Researcher: The target is a cupin type-2 domain-containing protein from unclassified Candidatus Rokubacteria.

Target sequence: MKWQVGQVLKSIEHRGGRVSLHFRHRDLEVMVVEVEGGSSLVDPSLWGRSSWHLVLQGQAAFHLGNTRWELLPEESVTVDSSTPYTIVNLSPERLRLLSIVRGGSPEVEGR

Starting nanobody, numbered sequentially: QVQLVESGGGLVRTGGSLRLSCAASGSLFGNHYRKWYRQAPGLQREWIATIDQDGRVYYASSVEGRFTGSRENEETVYLYLNNLEPEDTAVYYCEVFFPNTAESYWGQGTQVTVSS

In silico complex, binder last:
């Protein structure tokens, strides 16, 4: 099945950014994270799960506790399930991340 | 708690220059970003520049080449506005953002008015 640009399963708006769910299977979720130029994204619902983030566009700083990782396009970072993090867009263009998230966070159960 | 005070705004003619200052007081512990924004009447607040802890500066495309940000010391940052145009008329704000806690503090703003 083909998904057109802008077709997502779910989208959550935040100050300065957006998280769009593109695919879900069991505890695996594939998302696109977008942060406006110069803005930051804080989404506690992403914490508590293991994640991998690949920069598709823009320049990011990931803040994991006292550690800062600066990422350019095609660079990536892994965040373990115990680490809160903040994403800062260092570029004037919209930051776009391909994010793969798995495991342990509370989900809406199919009840 | 952090308090921020912007200053240096005023009325200038097209092509003129100004230097804005943002002075911080209070607890500036840990990693933080110093950011400049502006807001013209009826428009959304626009990001202008970010100054990181190391003094590197990142600019919005709309002002790159005309505006220069700098850090003077831990408390004070500047924004140099050059080749001002009427479209640059706005209230200019500074922010300090602490990524570890996701806390932001804002100044009151300083008015910049560019006349033809």
């Amino acid at each position: 099945m083909k998904w057109q640009v802008g077709q997502v399963l779910k989208s959550i708006e935040h100050r300065g950014g957006r998280v769009s769910l593109h695919f879900r299977h069991r505890d695996l979720e594939v998302m696109v994270v977008e942060v406006e130029g110069g803005s930051s994204l804080v989404d506690p619902s992403l914490w508590g799960r293991s994640s991998w983030h690949l920069v598709l566009q823009g320049q990011a700083a990931f803040h994991l506790g006292n550690t800062r990782w600066e990422l350019l396009p095609e660079e990536s970072v892994t965040v373990d399930s115990s680490t809160p993090y903040t994403i800062v867009n260092l570029s004037p263009e919209r930051l776009r991340l391909l994010s793969i998230v798995r495991g342990g966070s509370p989900e809406v159960e199919g009840r | 708690q952090v308090q921020l005070v912007e200053s240096g705004g005023g009325l200038v003619r097209t092509g003129g220059s100004l230097r804005l200052s943002c002075a911080a007081s209070g607890s500036l512990f840990g990693n933080h970003y110093r950011k400049w924004y502006r807001q013209a009447p009826g428009l959304q607040r626009e990001w202008i520049a970010t100054i990181d802890q190391d003094g590197r500066v990142y600019y919005a495309s709309s002002v790159e080449g005309r505006f220069t940000g700098s850090r003077e010391n831990e408390e004070t940052v500047y924004l140099y506005l050059n080749n001002l145009e009427p479209e640059d008329t706005a209230v200019y704000y500074c922010e300090v953002f602490f990524p570890n806690t996701a806390e932001s503090y804002w100044g009151q703003g300083t008015q910049v008015t560019v006349s033809s």

Modeller: All structures here are computed, so every binding effect is a prediction, not a measurement.

Researcher: The first round makes N31L, Y33V, R56V and F97M in the binder. On the target, N31 grazes H63 and N66, Y33 hydrogen-bonds to H63 and lies against H63, V88 and L90, R56 salt-bridges E70, and F97 rests on S40 and T86. How does binding shift, if at all?

Modeller: Predicted binding shifts sharply downward. No reliable pose emerges, and no single replacement can be blamed.

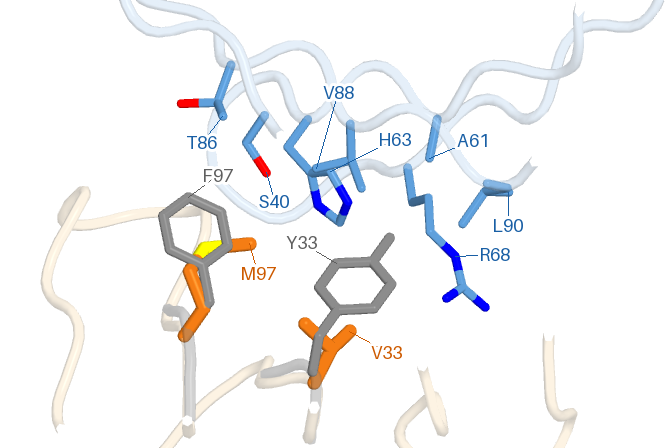
Y33V and F97M overlaid on the parent pose near target S40, H63 and T86, with old side chains gray, new ones orange and target residues blue. The close-ups each come from a single predicted structure, whose polar contacts are dashed; only those that persist from model to model count as bonds in the text.

Researcher: Evaluate D52E in CDR2, where the aspartate salt-bridges target R68 near the like-charged E70: better, worse or equivalent?

Modeller: Equivalent, as modelled. Glutamate keeps both the attraction and the repulsion, which probably explains it, although binder Y33 adds a hydrogen bond to R68.

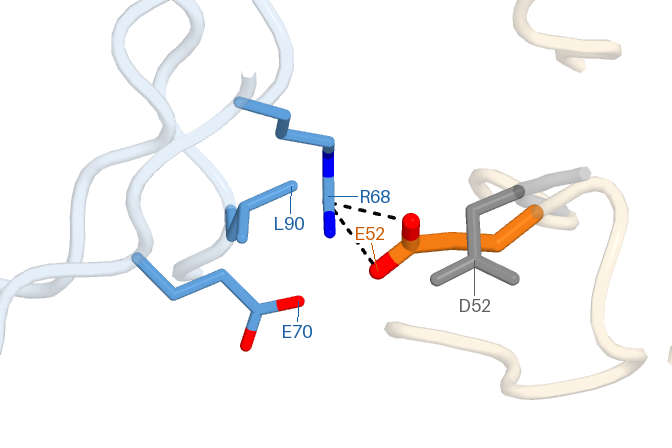
D52E beside target R68 and E70.

Researcher: How do Y33F, R56G, F97L and N100S look together? Three positions are familiar, and N100 brushes target H63, G65 and N66.

Modeller: Poor; predicted binding deteriorates greatly. Without a dependable pose, contacts cannot tell us why.

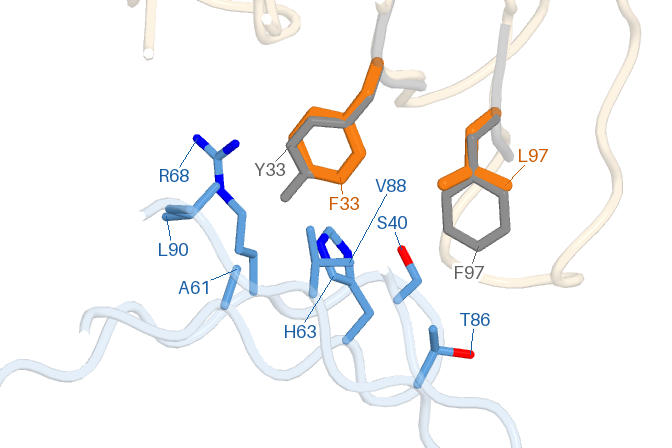
Y33F and F97L overlaid on the parent pose near target S40, H63 and T86.

Researcher: Y33A alone removes the CDR1 ring lying on target H63, V88 and L90. Is the effect positive, negative or null?

Modeller: Strongly negative for predicted affinity, with no convincing pose. Alanine presumably cannot replace tyrosine's broad packing surface and hydrogen bond.

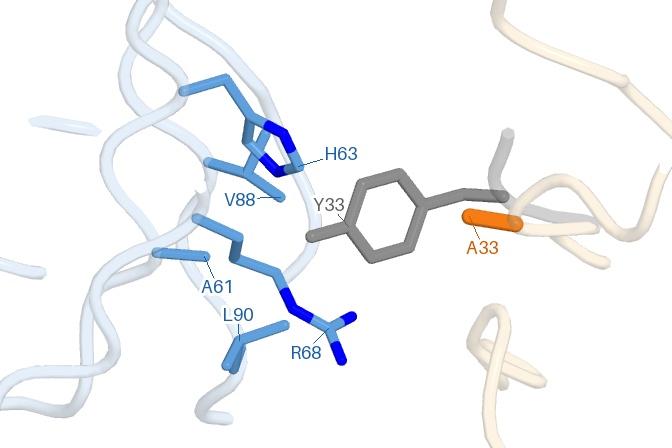
Y33A overlaid on the parent pose near target H63, V88 and L90.

Researcher: Next come N31V, D52L, P99W and N100S. P99, in CDR3, sits against target H63 and T86, with a backbone hydrogen bond to T86. Does binding shift?

Modeller: Far downward, in the prediction. W99 keeps those contacts and binder Y58 gains a hydrogen bond to target E70, but L52 loses the R68 salt bridge, while V31 and S100 make no lasting contact. Losing that bridge or proline's rigidity may contribute.

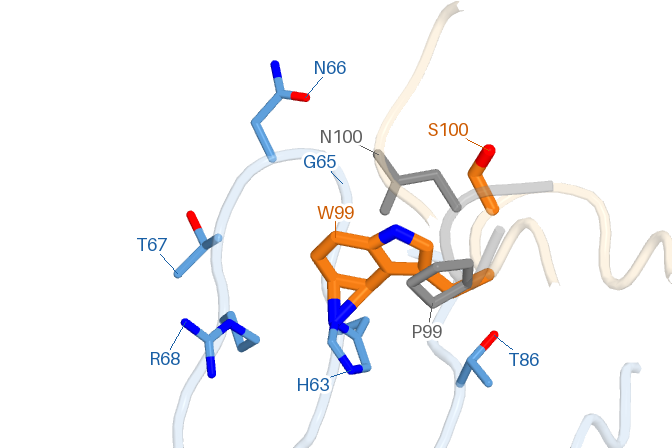
P99W and N100S near target H63, G65, N66 and T86.

Researcher: Evaluate Y33F, D52E, Y58H and P99A. Y58, in CDR2, leans on target L90.

Modeller: A worse predicted binder. F33 loses the H63 hydrogen bond and L90 contact, and binder A99 and F97 no longer pack against T86. These losses may outweigh H58's new hydrogen bond to the L90 backbone. E52 keeps its salt bridge.

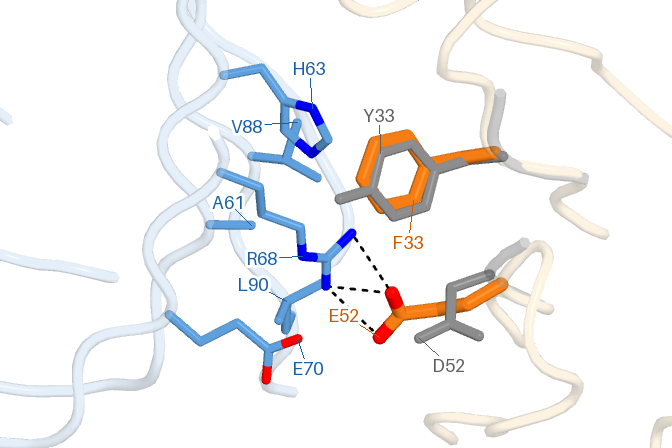
Y33F and D52E near target H63, R68, E70 and V88.

Researcher: How does P99L look alone, replacing the proline against target H63 and T86?

Modeller: Poor; computed binding deteriorates sharply. Leucine retains the H63 contact and backbone bond but loses the T86 packing, while binder N31 gains a hydrogen bond to target N66. Proline's ring may both fit this strand surface and hold CDR3 in shape.

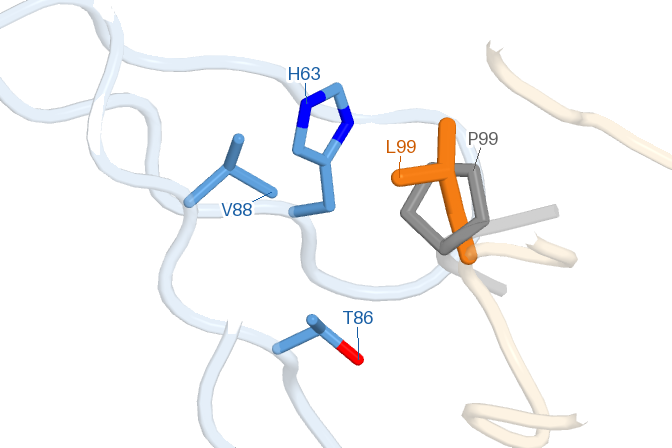
P99L beside target H63, T86 and V88.

Researcher: What is the effect of T50S, F97N, P99Y and A102M? Besides the two familiar CDR3 positions, T50 skims target G38 and A102 rests on V42.

Modeller: Strongly negative for modelled affinity, with no trustworthy pose. Losing P99 is a plausible cause, though it isn't isolated here.

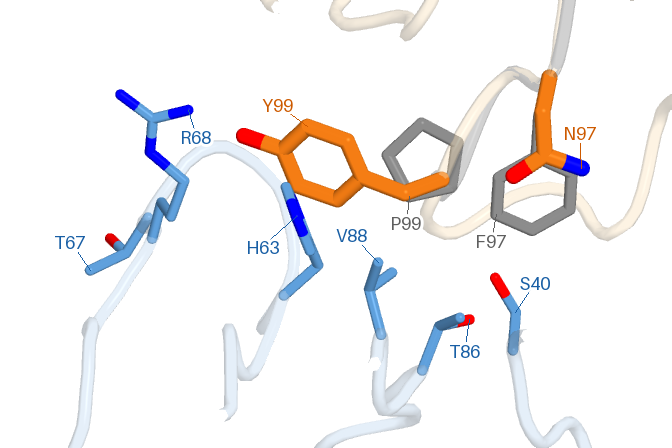
P99Y and F97N overlaid on the parent pose near target S40, H63 and T86.

Researcher: Binder R56 pairs with target E70 but also sits near the positive R68. How does binding shift with R56G?

Modeller: It isn't predicted to shift appreciably. Glycine makes no persistent contact, so the lost attraction and relieved repulsion may cancel.

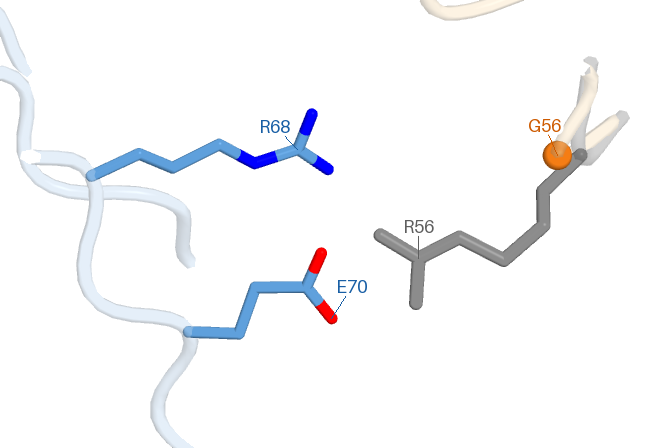
R56G beside target R68 and E70.

Researcher: Evaluate Y33W, Y58V, F97S and P99Y. Together, the old residues cover target S40, H63, T86, V88 and L90.

Modeller: A far worse predicted binder, with no credible pose. Reshaping so many packing residues probably spoils the fit.

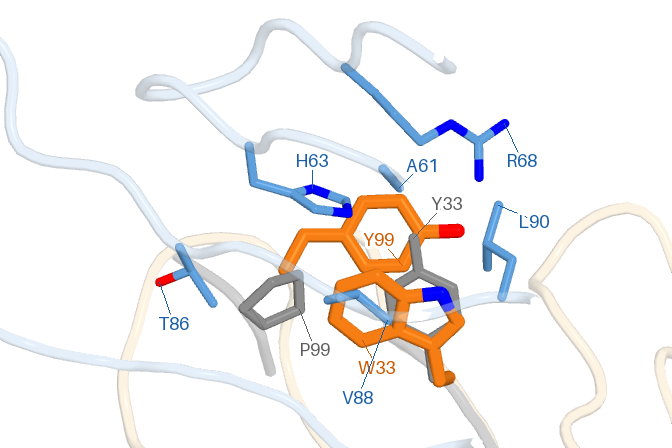
Y33W and P99Y overlaid on the parent pose near target H63, T86, V88 and L90.

Researcher: How does N100D look, given asparagine's light contact with target H63, G65 and N66?

Modeller: Unremarkable, with predicted binding about unchanged. Aspartate grazes the same residues, perhaps too lightly for its charge to matter.

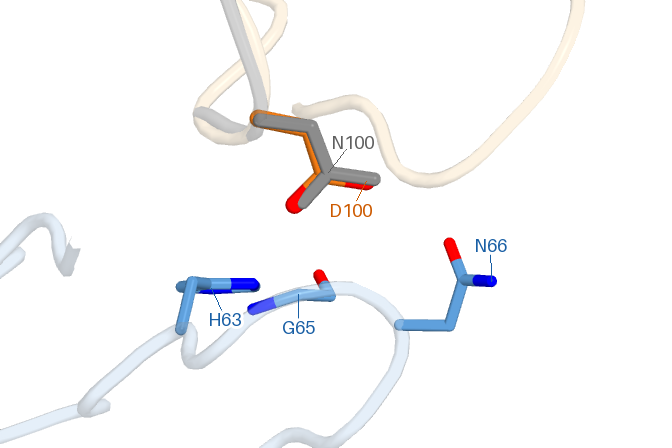
N100D beside target H63, G65 and N66.

Researcher: This round combines K35R, D54G, Y58L and F97P. K35 hydrogen-bonds to target S40 and the G38 backbone, D54 salt-bridges R68, and the two rings cover L90, S40 and T86. Positive, negative or null?

Modeller: Strongly negative in the prediction, with no reliable pose to separate the causes. The starting design remains the parent sequence.

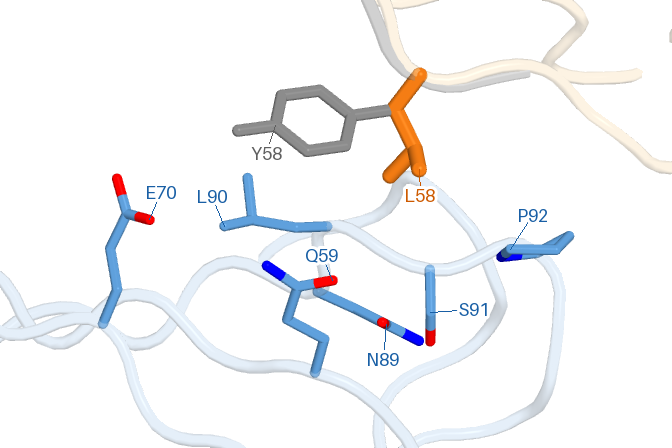
Y58L overlaid on the parent pose near target N89, L90, S91 and P92.

Researcher: How does binding shift with N31W, where the CDR1 asparagine only brushes target H63 and N66?

Modeller: Predicted binding shifts upward. Tryptophan lies against target H63 and R68, and binder Y33 gains a hydrogen bond to R68. The broad indole probably suits the flat faces of histidine and arginine. N31W joins the parent sequence.

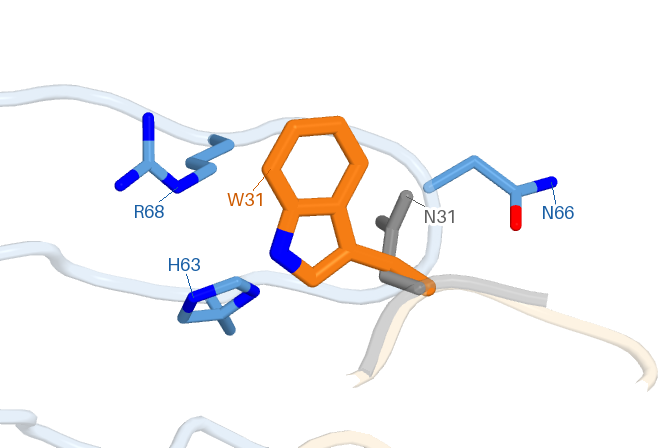
N31W beside target H63, N66 and R68.

Researcher: Evaluate W31H, Y59F, P99N and N100T on that parent. W31 and P99 both contact target H63, Y59 skims P92, and N100 now hydrogen-bonds to the G65 backbone.

Modeller: A far worse binder, as computed, with no dependable pose. Losing the indole and the proline could both matter.

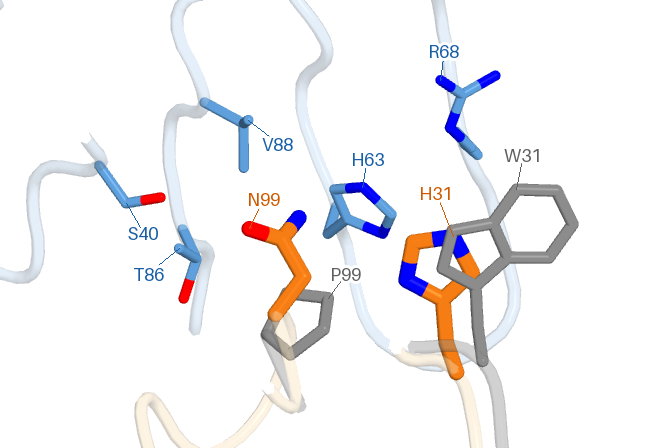
P99N and W31H overlaid on the parent pose near target H63, R68 and T86.

Researcher: How does W31R look, replacing the ring against target H63 and R68?

Modeller: Poor; expected binding deteriorates. The packing disappears and arginine brings positive charge close to R68. Both likely hurt, despite binder K35 regaining a hydrogen bond to target S40.

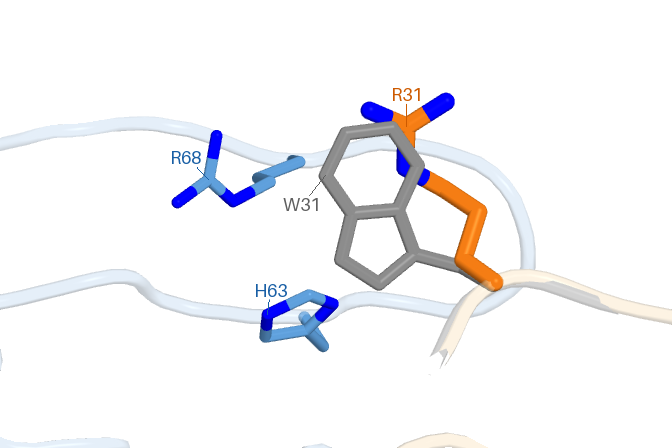
W31R beside target H63 and R68.

Researcher: What about F29D, R34F, D52Q and V57A? Only D52 consistently touches the target, bridging to R68 near E70. Positive, negative or null?

Modeller: Positive for predicted affinity, so all four are carried forward. Q52 hydrogen-bonds to R68, and the other three still make no lasting contact. Binder W31 gains a hydrogen bond to the target's N66 backbone, while framework W47 loses its contact with target S91. Neutral glutamine may hold R68 without repelling E70, but its contribution isn't isolated.

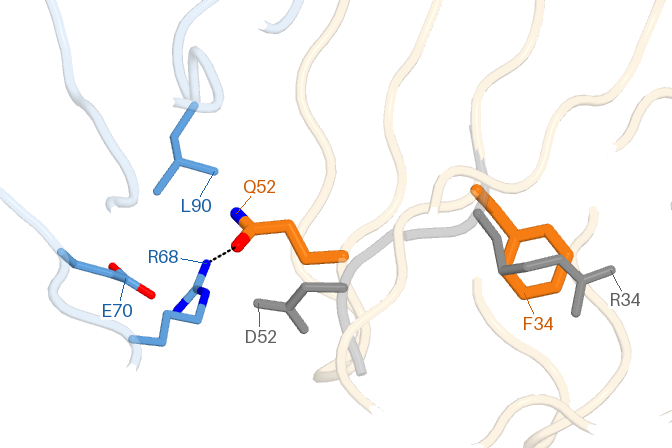
D52Q and R34F, with target R68, E70 and L90.

Researcher: Which design is best overall?

Modeller: The one carrying F29D, N31W, R34F, D52Q and V57A. It has a confidently modelled interface and is predicted to bind far better than the start.

Final sequence: QVQLVESGGGLVRTGGSLRLSCAASGSLDGWHYFKWYRQAPGLQREWIATIQQDGRAYYASSVEGRFTGSRENEETVYLYLNNLEPEDTAVYYCEVFFPNTAESYWGQGTQVTVSS

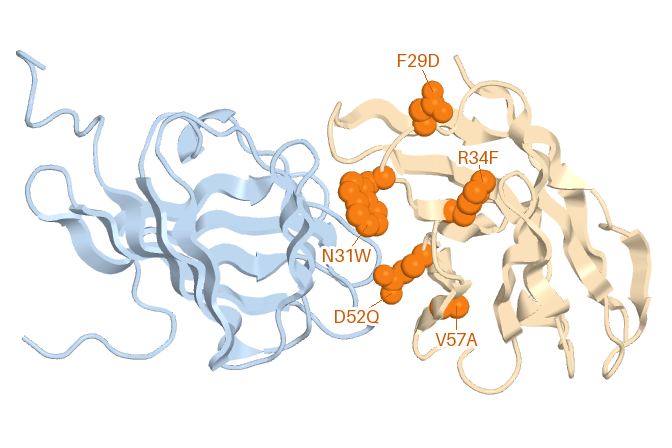
The final complex, with the target pale blue, the binder pale orange and side chains that differ from the start as orange spheres.

Researcher: What does this target want from a binder?

Modeller: The predictions favor rings around target H63: tryptophan at binder position 31, also covering R68; tyrosine at 33, hydrogen-bonding and reaching V88 and L90; and proline at 99, against T86. Single replacements support each. Binder K35, W47, Y58, F97 and A102 extend the interface, though none is tested alone.

Facing target R68 and E70, they appear to favor a polar side chain at binder position 52 that can bond to R68, while R56G and N100D are tolerated. They disfavor arginine at 31, alanine at 33 and replacing several packing residues at once, and every variant lacking P99 fares worse.